The binder covered a mixed surface on a DUF952 domain-containing protein from Streptacidiphilus, where helices, strands and loops presented both hydrophobic and charged side chains. The binder was a nanobody (VHH) of 121 residues.

Target sequence: MLFHLTPLDAWLEHPDRPYTTPSLALEGFIHCSADEDQALEVANARFRAARGPLMVLLVDEGVLDPPVRWEEAKDGGTYPHVYGPVNRAAVVGMLEVRRDAEGRWASLAVWS

Starting nanobody: QVQLVETGGGSVQAGDSLTLSCAASERLSYFDVIGWYRQVPGKEREPVAALDTSSGSTNYADSVEGRFTISRDNAKNTMYLRMSSLKPEDTAVYYCAAEYNTWYRKRLKYWGQGTQVTVSS

All structures and outcomes were computed, with each mutation's effect inferred from predicted complexes rather than measured. Numbering runs sequentially along each chain, not by an antibody scheme. Every round mutated the parent, the best nanobody up to that point.

## Round 1: N101Y

The N101Y variant was predicted to bind about as well as the parent and was not kept. CDR3 residue 101 hydrogen-bonded to target Arg46 through the backbone before and after, which may explain the tolerance. Elsewhere, binder Trp103 lost contact with target Phe47, and binder Tyr104 lost its hydrogen bond to target His31.

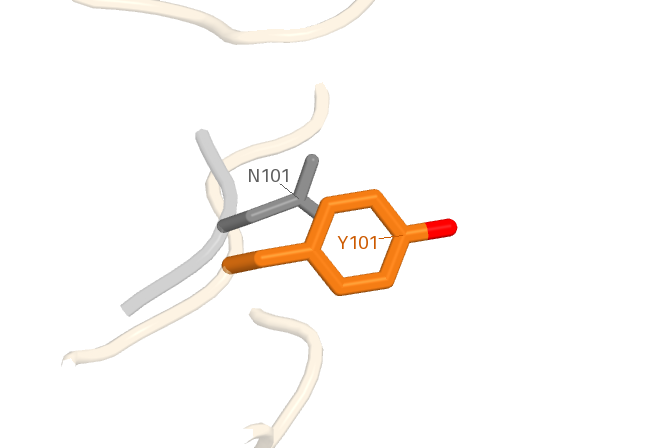
N101Y, with no target residue near enough to draw; close-ups show old side chains in gray, new ones in orange and target residues in blue. Dashes in these pictures mark polar contacts in a single prediction; the text goes by what most predictions agree on, which may be fewer bonds.

## Round 2: Y110K

Y110K pushed predicted binding sharply downward. Tyr110 in CDR3 had only grazed target Leu26, and the lysine variant could not be placed reliably. So slight a contact does not explain the loss; the ring may have supported the loop's shape.

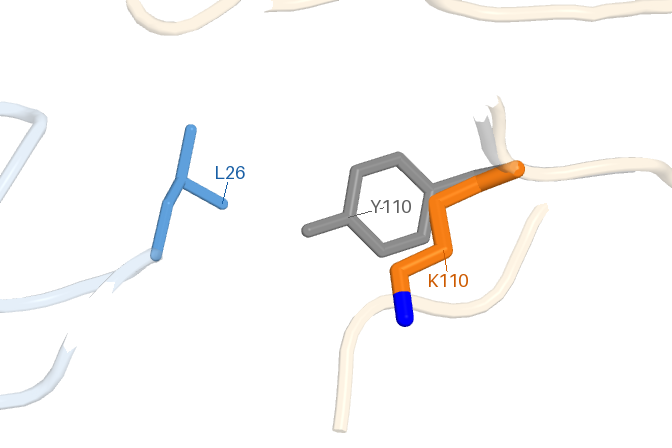
Y110K overlaid on the parent's pose, beside target Leu26.

## Round 3: Y100F

The modeled complex suggested that Y100F greatly loosened binding. Tyr100 in CDR3 had lain against target Leu26 and Glu27 and hydrogen-bonded to the latter. The variant's placement was uncertain. Because phenylalanine lacks only the hydroxyl, that hydrogen bond was probably important.

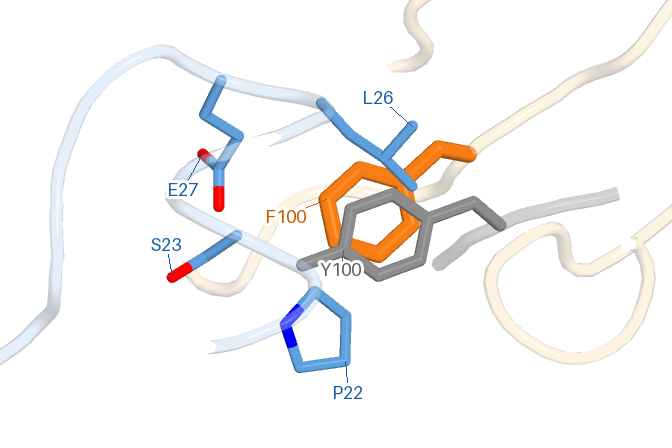
Y100F with target Pro22, Ser23, Leu26 and Glu27.

## Round 4: Y100K

The predicted effect of Y100K on binding was strongly negative, and no dependable complex emerged. Lysine could in principle pair with target Glu27, but a flexible, charged chain apparently could not replace a ring that also covered target Leu26.

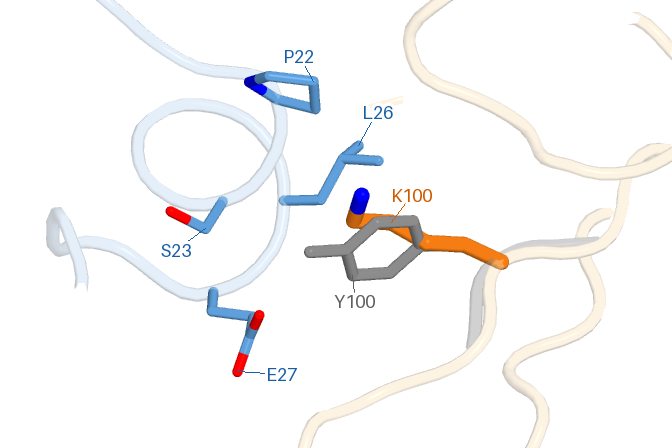
Y100K overlaid on the parent's pose, with target Pro22, Ser23, Leu26 and Glu27.

## Round 5: Y100R+Y104Q+L108M

Y100R+Y104Q+L108M made for a far worse predicted binder, with no reliable placement. Within CDR3, it removed Tyr100, the light touch of Leu108 on target Leu26, and Tyr104, which had hydrogen-bonded to target His31 and His81 and packed against both and Ala73. Losing Tyr100 could have sufficed, but the effects were not separable.

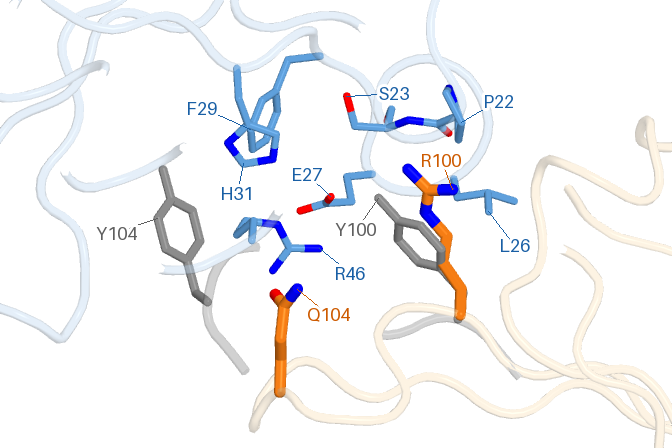
Y100R and Y104Q overlaid on the parent's pose, with target residues including Leu26, Glu27 and His31.

## Round 6: Y30F

Between Y30F and the parent, the predicted advantage lay with the parent. Tyr30 in CDR1 had rested on target Pro22 and Ala25, a helical patch suited to an aromatic ring. The variant's position was uncertain, and packing alone did not explain why the hydroxyl mattered.

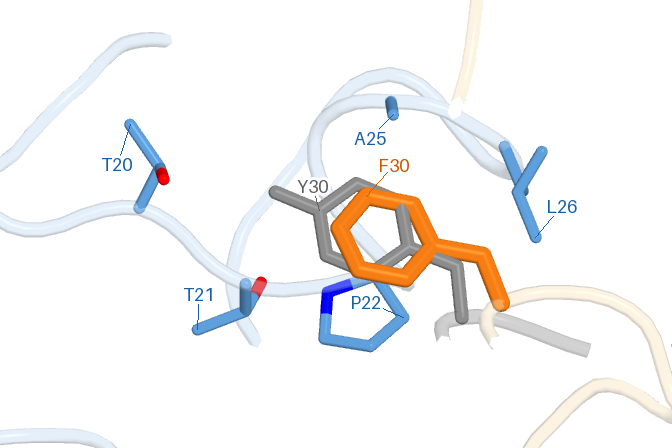
Y30F with target Thr20, Thr21, Pro22, Ala25 and Leu26.

## Round 7: Y30K

The Y30K variant was computed to be a much weaker binder than the parent and did not dock convincingly. Lysine probably suited the nonpolar patch at target Pro22 and Ala25 poorly, bringing a charge and no flat face.

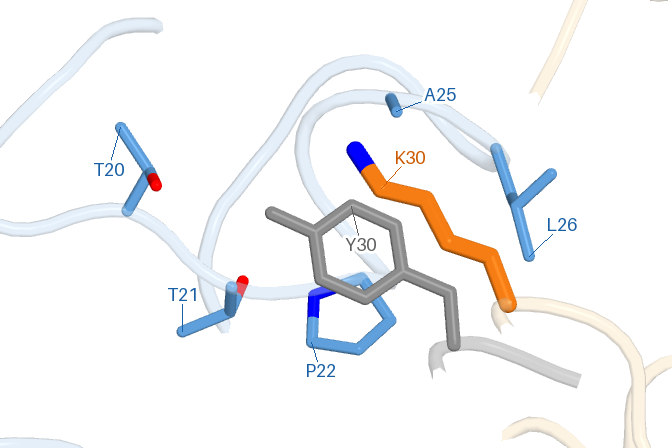
Y30K near target Pro22, Ala25 and Leu26.

## Round 8: Y30I

Y30I drove expected binding steeply down, again without a trustworthy complex. Branched isoleucine fared worse than phenylalanine had, suggesting that target Pro22 and Ala25 favored a ring over hydrophobicity alone.

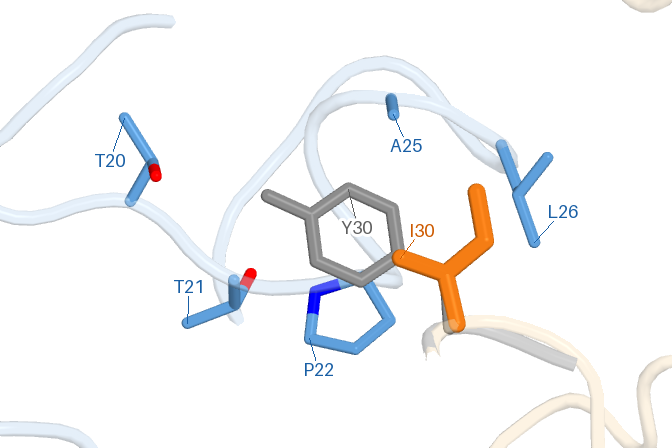
Y30I near target Pro22, Ala25 and Leu26.

## Round 9: Y104L

Modeling indicated that Y104L loosened binding, leaving the nanobody's placement in doubt. Leucine cannot make the side-chain hydrogen bonds that Tyr104 had offered target His31 and His81, so this site may have needed a polar group.

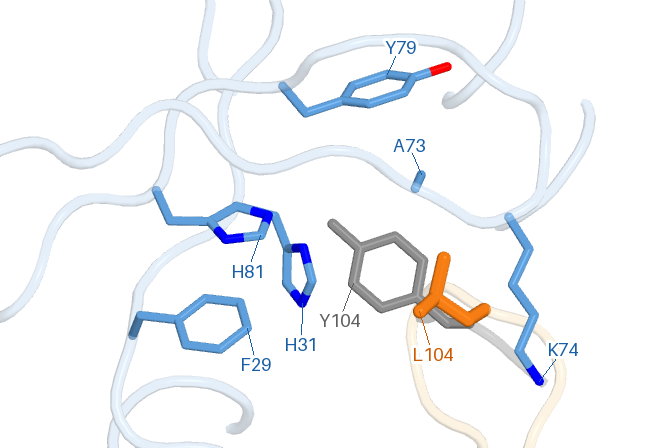
Y104L with target residues including His31, Ala73 and His81.

## Round 10: E26F+R27G+Y100M

The computed effect of E26F+R27G+Y100M was strongly negative, with no credible binding geometry. In CDR1, Glu26 had packed against target Ala25, while Arg27 had formed a salt bridge with target Glu13 and a hydrogen bond to His14. Since Tyr100 was also replaced, the CDR1 mutations could not be judged independently.

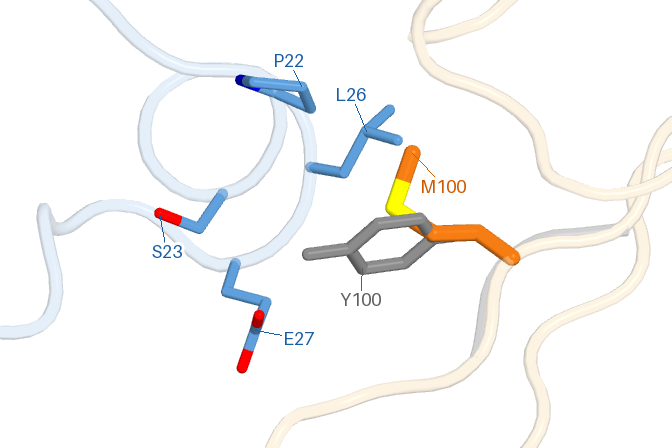
Y100M overlaid on the parent's pose, with target Pro22, Ser23, Leu26 and Glu27.

## Round 11: R27H+F31Y+T102N

R27H+F31Y+T102N left predicted binding essentially unchanged, and the starting design remained the parent. Binder His27 lost arginine's contacts, while binder Tyr31 packed on target Leu26 as phenylalanine had. In CDR3, Asn102 retained threonine's packing on target Glu27 and backbone bond to Arg46, and added a hydrogen bond to Glu27.

Binder Val2 gained target Leu26, but the Trp103 contact and Tyr104 hydrogen bond lost in round 1 disappeared here too. Gains and losses may have canceled.

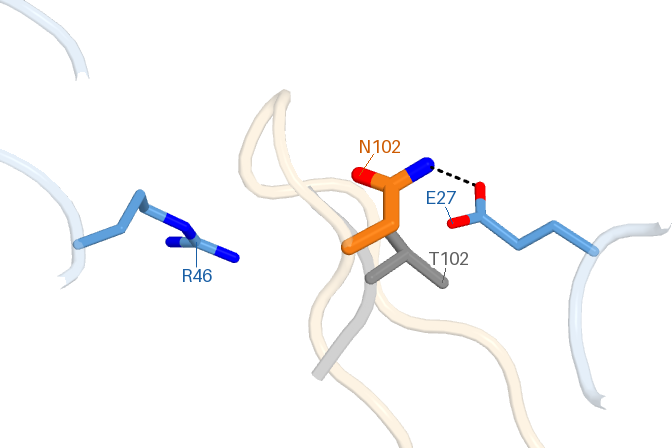
T102N with target Glu27 and Arg46.

## Round 12: Y104E

Compared with the parent, Y104E held the predicted advantage, and it became the new parent. Glu104 gave up tyrosine's contacts with target His31 and His81, packed against target Ala73 and Lys74, and hydrogen-bonded to the Lys74 backbone. Together with the leucine result, this suggested that hydrogen bonding mattered more here than a ring.

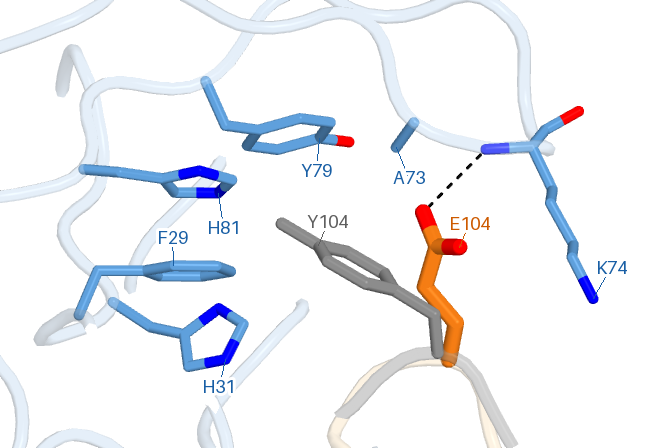
Y104E with target residues including His31, Ala73, Lys74 and His81.

## Round 13: T102N

The T102N variant was a stronger predicted binder than the parent and was carried forward. Asn102 lost the backbone bond to target Arg46 but packed on target Glu27 and His31 and hydrogen-bonded to Glu27, plausibly because its amide reached farther than threonine's hydroxyl.

Binder Glu26, Tyr100 and Trp103 gained contacts with target Leu26, Ser23 and His4, respectively. In this model, binder Glu104 hydrogen-bonded to target His31 and His81.

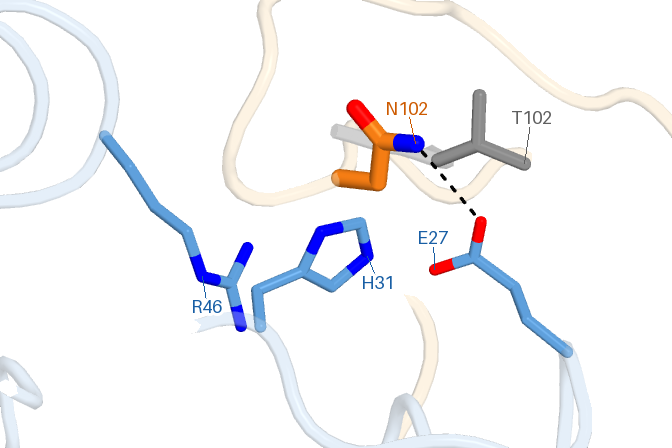
T102N with target Glu27, His31 and Arg46.

## Round 14: R105I

R105I sent predicted binding sharply downward. Arg105 in CDR3 had packed against target Ala45, whereas isoleucine only brushed target Lys74, and binder Trp103 lost target His4. The shorter, branched side chain may have both lacked reach and disturbed the loop.

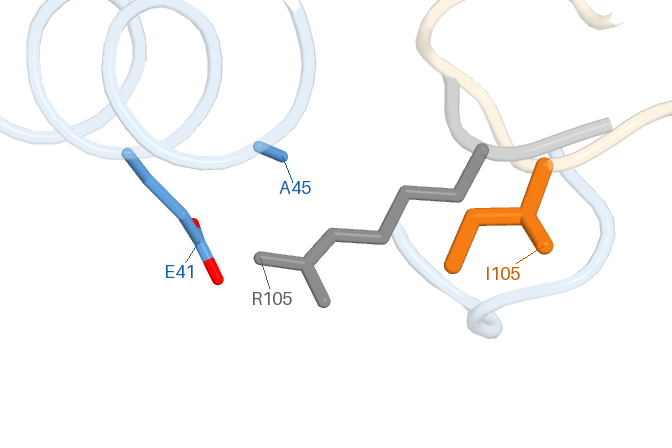
R105I with target Glu41 and Ala45.

## Round 15: N102T+E104L+K109D

The modeling suggested that N102T+E104L+K109D greatly weakened binding, and no reliable complex was found. The mutations removed the side chains bonding to target Glu27, His31 and His81, and reversed the charge of CDR3 Lys109, which had no persistent target contact. The loss agreed with earlier rounds at positions 102 and 104 but could not be apportioned.

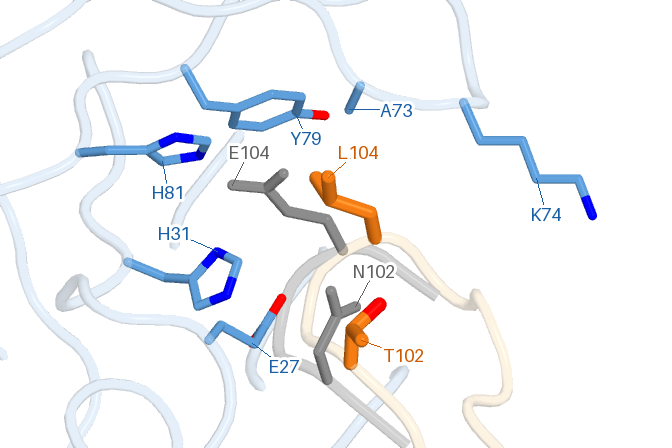
N102T and E104L overlaid on the parent's pose, with target residues including Glu27, His31 and His81.

## Round 16: S55D+N101Y+Y110F

The predicted effect of S55D+N101Y+Y110F was positive, and all three mutations were kept. Residue 55 in CDR2 still made no lasting target contact, Tyr101 kept the backbone bond to target Arg46, and Phe110 still grazed target Leu26. Binder Glu26 shifted from target Leu26 to Ala25, and binder Trp103 lost target Arg46.

These contacts did not explain the gain, and no single mutation could be credited. Phenylalanine at 110 did preserve the ring that lysine had removed.

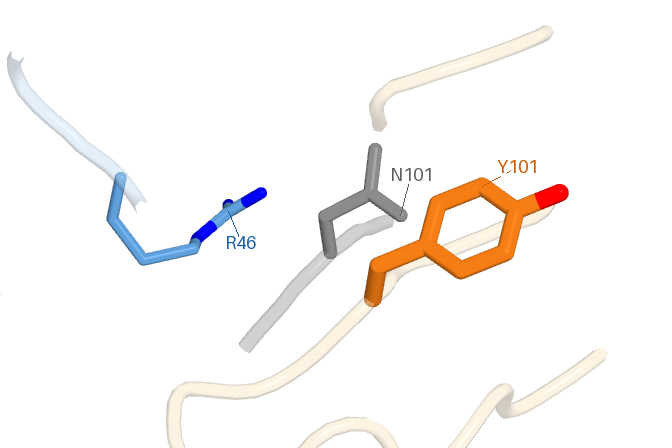
N101Y with target Arg46.

## Round 17: K106S

K106S made for an essentially unchanged predicted binder and was not kept. Lys106 in CDR3 had no consistent target contact and serine scarcely reached target Lys74, so this position probably contributed little.

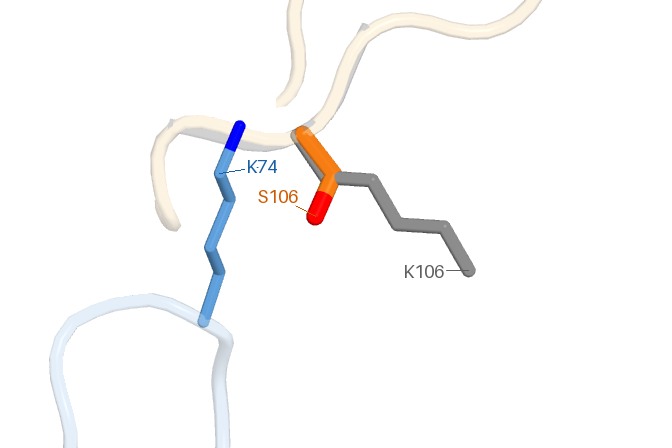
K106S with target Lys74.

## Final design and target preferences

The best design was the round 16 variant, carrying S55D+N101Y+T102N+Y104E+Y110F. It was predicted to bind far better than the starting nanobody, with a confidently modeled interface.

Final nanobody: QVQLVETGGGSVQAGDSLTLSCAASERLSYFDVIGWYRQVPGKEREPVAALDTSDGSTNYADSVEGRFTISRDNAKNTMYLRMSSLKPEDTAVYYCAAEYYNWERKRLKFWGQGTQVTVSS

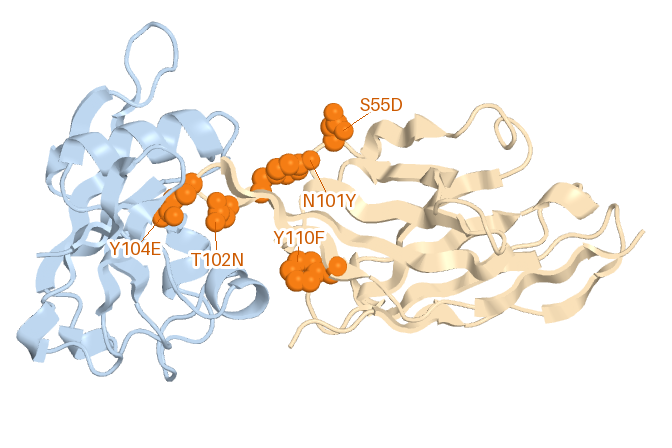
The final complex, with the target in pale blue, the binder in pale orange and side chains differing from the start as orange spheres.

The predictions favored a CDR3 combining aromatic packing with well-placed hydrogen bonds: Tyr100 and Asn102 at target Glu27, and Glu104 at target His31 and His81. Binder Trp103, never mutated, packed against target His4, Leu5, His31, Cys32, Val42 and Phe47. In CDR1, the predictions favored Tyr30 over target Pro22 and Ala25, while binder Phe31 covered target Leu26. Binder Arg27 and Asp32 formed salt bridges with target Glu13 and Arg46, respectively, although neither was tested alone.

The predictions argued against replacing binder Tyr30 or Tyr100, even with phenylalanine, and against leucine at 104, isoleucine at 105 and lysine at 110. Binder positions 101 and 106 tolerated the substitutions tried.